# Antibody substitutions against a bacterial sigma factor

The target is a bacterial ECF-type RNA polymerase sigma factor: MKKDGFSEIYDIYFPKLLRFTRTYLISEDESENIVQEIFIYLWEHRDIIETLQNLNAYLFTLAKNRCIDYFRKEMVREVRKGSLSEIENRELQLKLYSLEAFDNDRLSDADIEEILNNAINRLPERCREIFIMSRLQNLRYKEIAEKLNVSPNTVENQIVIALRKLKEDLKDYFPLFIFII

The starting antibody Fv, with its heavy chain (HC) and light chain (LC) each numbered sequentially: VH: DVQLQESGPSLVKPSQTLSLTCSVTGDSLWYIIVSWIRKFPGNRLEYMGYVFNKRTLYYNPSLKSRISITRDTSKNQYYLDLNSVTTEDTATYYCANSGYDYWGQGTLVTVSA VL: DIVLTQSPATLSVTPGNSVSLSCRASQSVEDMLHWYQQKSHESPRLLIKYANELASGIPSRFRGRGRGTRFRLSINSVETEDFGMYFCQQGYSSPPTFGGGTKLEIK

All structures and binding outcomes here are computer predictions, not measurements.

1. Problem: What does HC I32L/R55A/S98V do to the starting design, our first reference? Solution: Predicted binding is sharply reduced, with no reliable binding pose. In the reference, HC R55 rests against target L55 and E113, HC S98 hydrogen-bonds to target E129, and HC I32 has no consistent contact. Alanine shortens the reach and valine removes the hydroxyl, so either could be responsible.

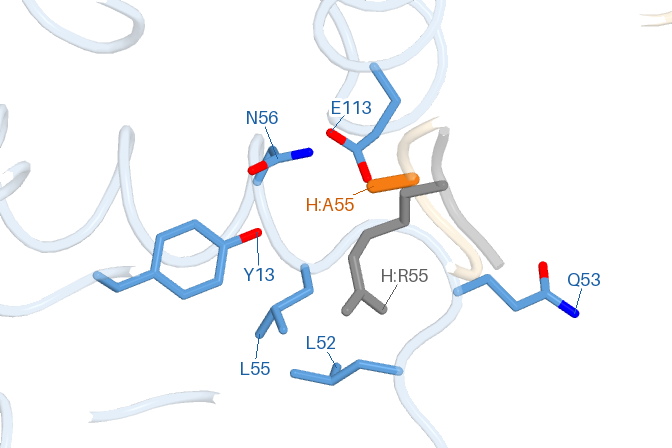
HC R55A near target L55 and E113, with the old side chain gray, the new one orange and target residues blue. Each close-up shows one of several predicted models, with close polar atoms joined by dashes; a bond that most other predictions lack is treated as absent in the text.

2. Problem: How does HC L57P with LC G91P/Y92W fare? Solution: Predicted binding is greatly reduced, and the model cannot place the antibody with confidence. In the reference, the HC L57 backbone hydrogen-bonds to target N117 and N121, and the LC G91 backbone to that of target E125. Proline lacks an amide hydrogen and restricts the backbone, making both prolines likelier causes than the change at LC Y92, which only grazes the target.

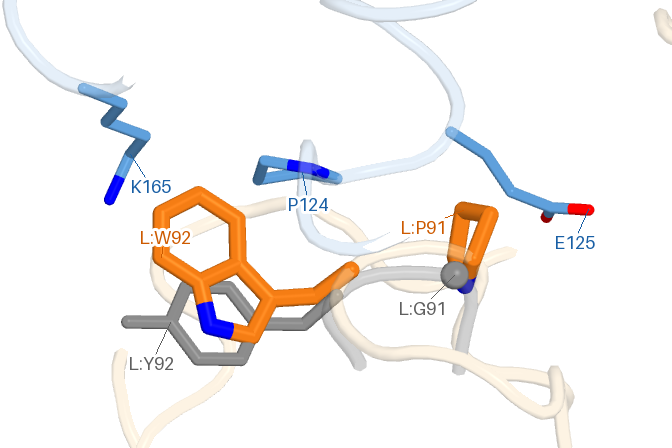
LC G91P/Y92W, overlaid on the reference pose, beside target P124, E125 and K165.

3. Problem: What happens with HC T56Q alone? Solution: This substitution leaves predicted binding much reduced and the pose uncertain. HC T56, in CDR-H2, lies against target L136, with target I120 and I132 nearby. A longer, polar amide probably suits these hydrophobic neighbours poorly.

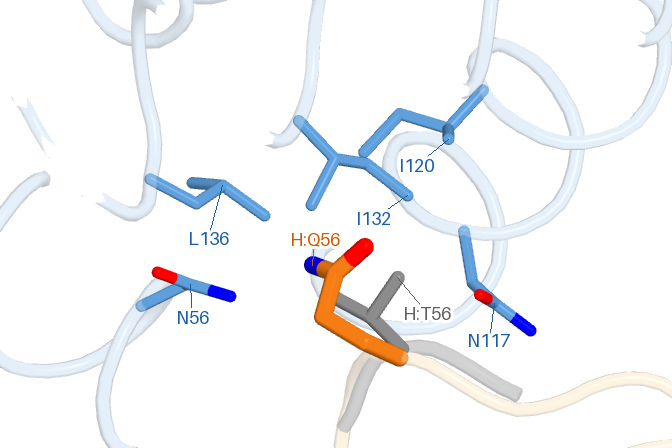
HC T56Q, overlaid on the reference pose, near target I120, I132 and L136.

4. Problem: What is the effect of HC R55K/L57G/Y100R? Solution: Predicted binding is heavily reduced, and no dependable complex emerges. Lysine keeps the charge of HC R55, but glycine may loosen the backbone that bonds to target N117 and N121. Arginine replaces HC Y100, which both touches and hydrogen-bonds to target E125. The effects cannot be separated here.

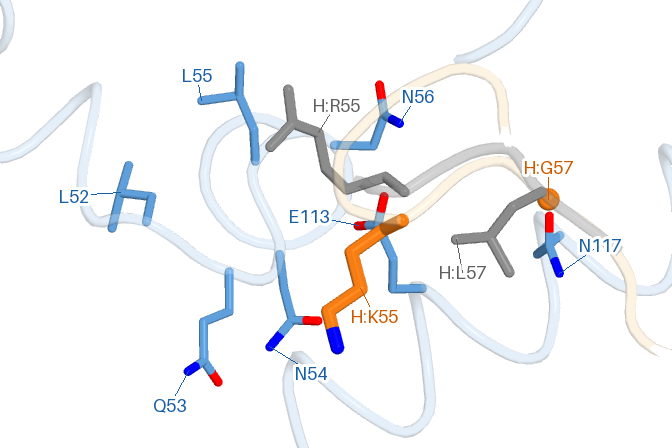
HC R55K/L57G near target L55, E113 and N117.

5. Problem: What about HC Y58H with LC Y50A/Q89Y? Solution: The result is a large reduction in predicted binding, without a trustworthy pose. In the reference, HC Y58 leans on target N121, LC Y50 leans on target R126, and LC Q89 hydrogen-bonds to target E125. Shrinking the tyrosines may cost packing, while a ring at LC 89 may crowd the glutamate.

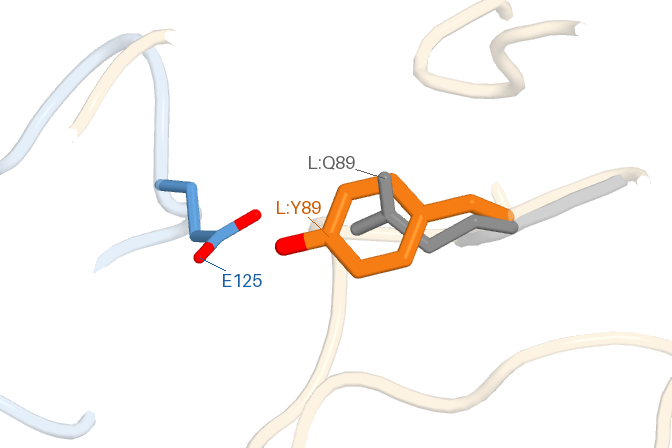
LC Q89Y, overlaid on the reference pose, beside target E125.

6. Problem: How does the antibody respond to HC Y31F/Y50F/R55E? Solution: Predicted binding is far lower, and the docking is unreliable. Both tyrosines lose their hydroxyls: HC Y31 lies against target M133 and K147, and HC Y50 hydrogen-bonds to target N121. Losing that bond may matter, as may placing a negative charge at HC 55 beside target E113.

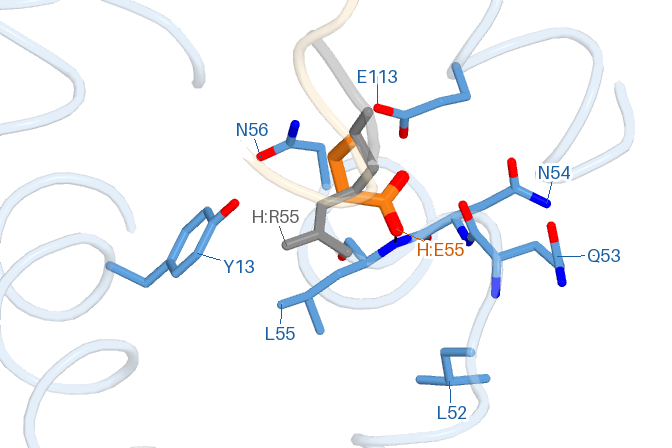
HC R55E near target L55, N56 and E113.

7. Problem: What does HC Y100R do by itself? Solution: Predicted binding is severely reduced, with no credible pose. Arginine might seem a natural partner for target E125, but it apparently cannot fit where the CDR-H3 tyrosine does. This substitution could alone account for step 4.

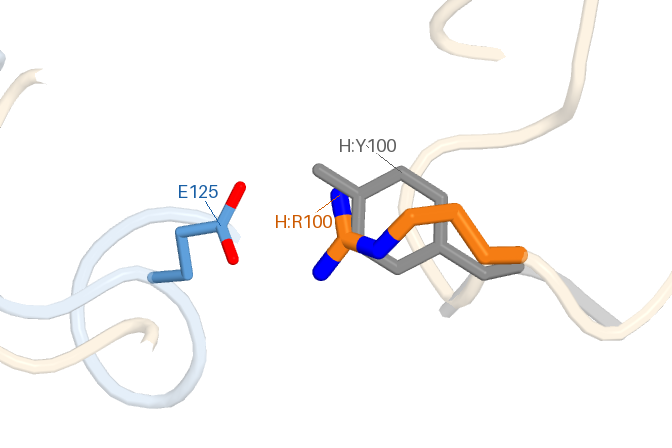
HC Y100R, overlaid on the reference pose, beside target E125.

8. Problem: Where does LC D31Y, in CDR-L1, take the design? Solution: Predicted binding is reduced. The aspartate has no consistent target contact, whereas the tyrosine hydrogen-bonds to target Q158, and HC R55 picks up target N54. These added contacts do not explain the decline, so the starting design remains the reference.

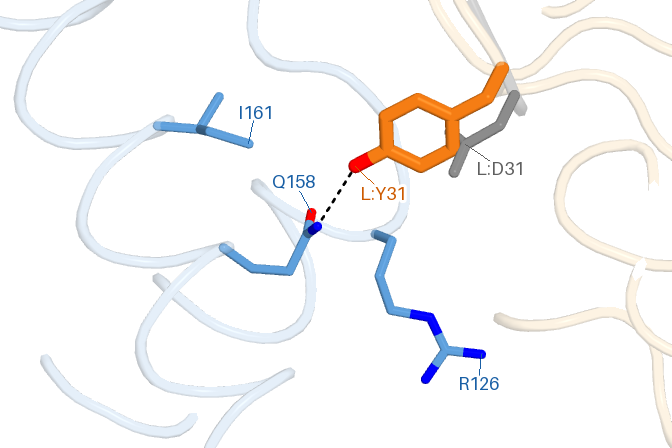
LC D31Y near target R126, Q158 and I161.

9. Problem: What does LC Y92W do by itself? Solution: Predicted binding is improved, and this variant becomes the reference. Where the CDR-L3 tyrosine only brushes target P124 and K165, tryptophan settles against both. Its broader ring plausibly covers the proline and the lysine's hydrocarbon stem better. This also points to one or both prolines as the trouble in step 2.

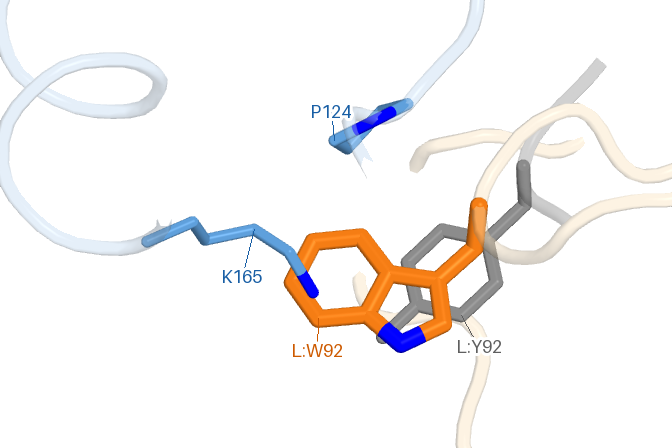
LC Y92W beside target P124 and K165.

10. Problem: What follows from HC R55Y/L57Y/G99R? Solution: Together they give improved predicted binding, and all are carried forward. HC Y55 keeps contact with target L55, gives up E113 and hydrogen-bonds to the target L52 backbone. HC Y57 preserves the backbone bonds to target N117 and N121. Where glycine hardly reaches the target, HC R99 forms a salt bridge with target E129 and lies against L148. HC T56 also gains target I120. The charge pair is an appealing explanation, but no variant isolates it.

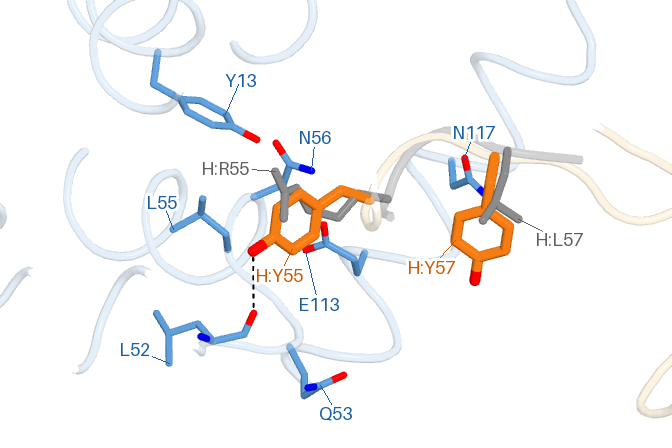
HC R55Y/L57Y near target L52, L55 and N117.

11. Problem: How does HC S98I with LC M32Q/S94E compare? Solution: Predicted binding is steeply reduced, and the model finds no convincing pose. Isoleucine cannot reproduce the HC S98 hydrogen bond to target E129, and glutamine changes the side chain resting on target R126. LC S94 hydrogen-bonds to target R128 and the N121 backbone. Glutamate there could attract the arginine, but may be too long and too close to target E125.

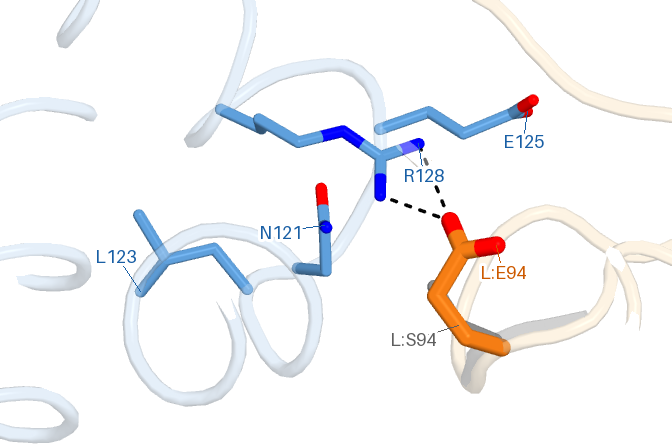
LC S94E among target N121, L123, E125 and R128.

12. Problem: What comes of HC Y57T? Solution: Predicted binding is reduced by a wide margin. The backbone bonds to target N117 and N121 survive, but HC T56 loses target I120 and HC Y100 loses target E125, which gains a hydrogen bond from LC H34. Since leucine and tyrosine both serve at HC 57, a short, branched side chain may subtly shift the loop and the antibody's seating.

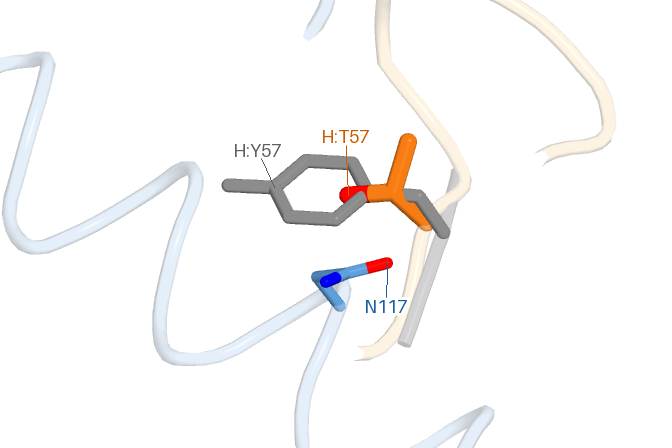
HC Y57T beside target N117.

13. Problem: What does HC Y50N change? Solution: Predicted binding is strongly reduced, and the pose becomes uncertain. The tyrosine both presses against target N121 and hydrogen-bonds to it. Asparagine can form hydrogen bonds too, but probably lacks the reach and surface to do so here while filling the space.

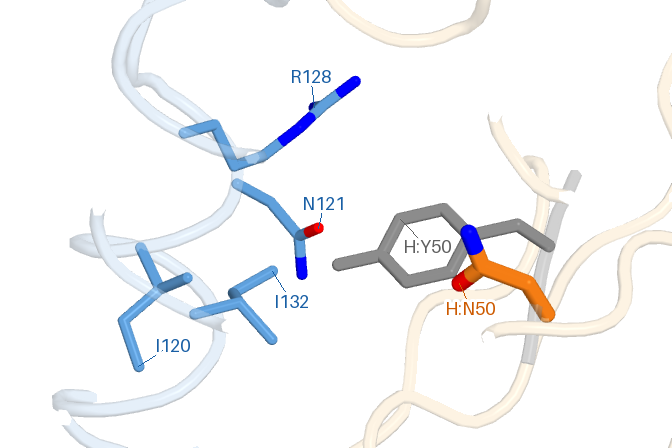
HC Y50N near target I120, N121, R128 and I132.

14. Problem: How does HC Y31F with LC Y50Q/Q89F perform? Solution: Predicted binding is reduced, so the step 10 design stays as the reference. HC F31 no longer holds contact with target M133 or K147, and LC F89 merely grazes target E125, where glutamine forms a hydrogen bond. LC Q50 stays against target R126 and adds a hydrogen bond to it. The losses seem to outweigh that gain, though their separate costs are unknown.

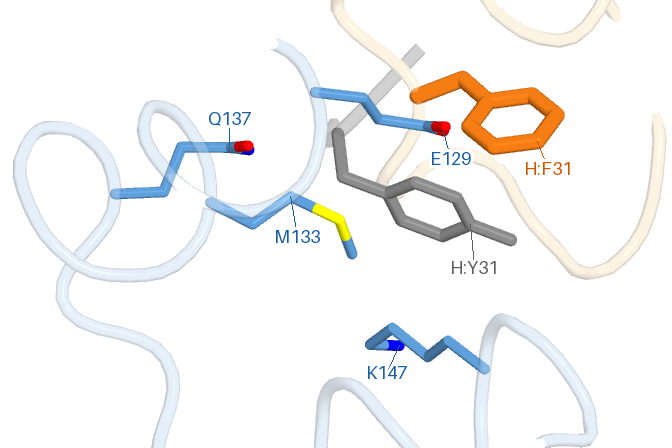
HC Y31F near target M133, Q137 and K147.

15. Problem: What results from HC Y55Q/T56L with LC W92E? Solution: Predicted binding is improved, making this the new reference. HC Q55 hydrogen-bonds to the target's loop backbone at both L52 and Q53, and touches target L55, N56 and E113. HC L56 keeps target I120 and trades L136 for I132, consistent with the hydrophobic preference suggested by step 3. LC E92 retains target P124 but not K165. Meanwhile, HC Y100, LC Q89 and LC P96 lose contacts with target E125. The CDR-H2 gains may compensate, but no single substitution can be credited.

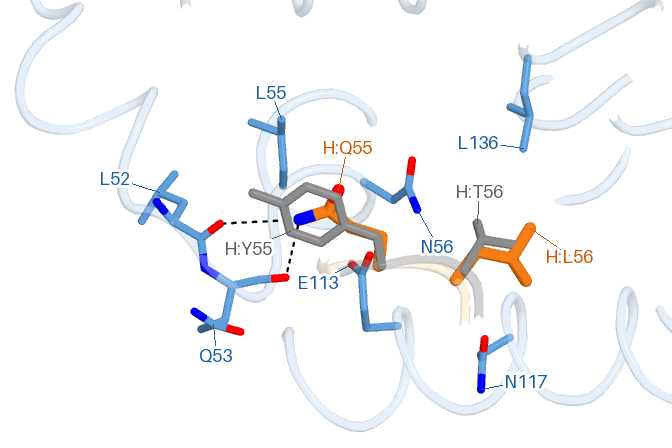
HC Y55Q/T56L near target L52, Q53, L55, E113 and L136.

16. Problem: What happens with HC Y58F/Y100D and LC E92Q? Solution: Predicted binding is greatly reduced, and the antibody adopts a different pose. HC F58 loses target N121, LC Q92 leaves target P124 and skims E50, and HC D100 hydrogen-bonds to target H45. Repulsion between the aspartate and target E125 may disfavor the original pose, though the other substitutions could contribute.

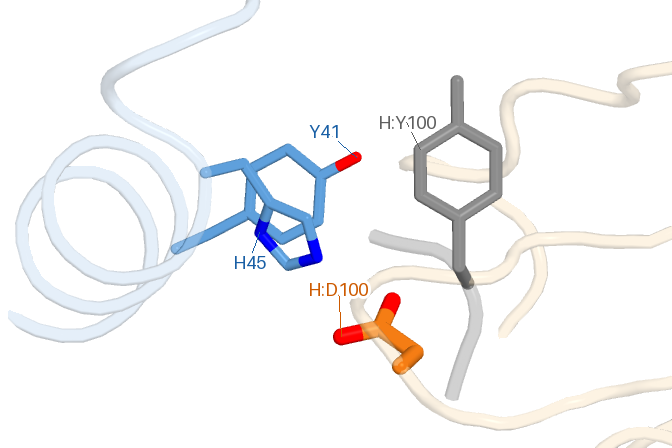
HC Y100D near target Y41 and H45, with the reference overlaid on the variant's pose.

The best design comes from step 15 and carries HC R55Q/T56L/L57Y/G99R and LC Y92E. Its modelled interface is confident, and its predicted binding is greatly improved over the start.

Final sequence: VH: DVQLQESGPSLVKPSQTLSLTCSVTGDSLWYIIVSWIRKFPGNRLEYMGYVFNKQLYYYNPSLKSRISITRDTSKNQYYLDLNSVTTEDTATYYCANSRYDYWGQGTLVTVSA VL: DIVLTQSPATLSVTPGNSVSLSCRASQSVEDMLHWYQQKSHESPRLLIKYANELASGIPSRFRGRGRGTRFRLSINSVETEDFGMYFCQQGESSPPTFGGGTKLEIK

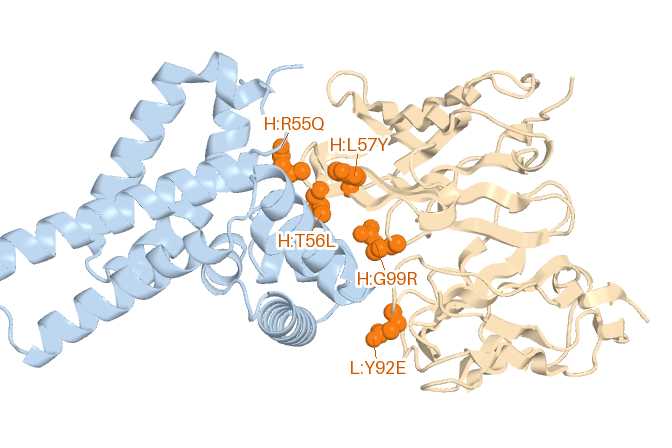
The final complex, with the target pale blue, the antibody pale orange and side chains that differ from the start as orange spheres.

The predictions favor a binder anchored on the target's surface from N117 to Q137. Target N117 and N121 take backbone hydrogen bonds from HC 57, where leucine or tyrosine serves, and tyrosines at HC 50 and 58 flank N121. The hydrophobic patch of target I120, I132 and L136 suits nonpolar side chains such as HC I33, F52 and L56. Target E129 pairs with a small hydroxyl at HC 98 and an arginine at HC 99. LC G91 meets the backbone of target E125, and LC S94 bonds to target R128.

The edges allow more variety. Glutamine at HC 55 reaches the backbone of target L52 and Q53, and tyrosine at HC 31 rests on target K147. Tryptophan at LC 92 helps on its own, yet the best design has glutamate there.

The predictions argue most directly against glutamine at HC 56, asparagine at HC 50, threonine at HC 57, arginine at HC 100 and tyrosine at LC 31. Combined substitutions also suggest avoiding proline where the backbone makes hydrogen bonds, and bulky rings or negative charges beside target E125.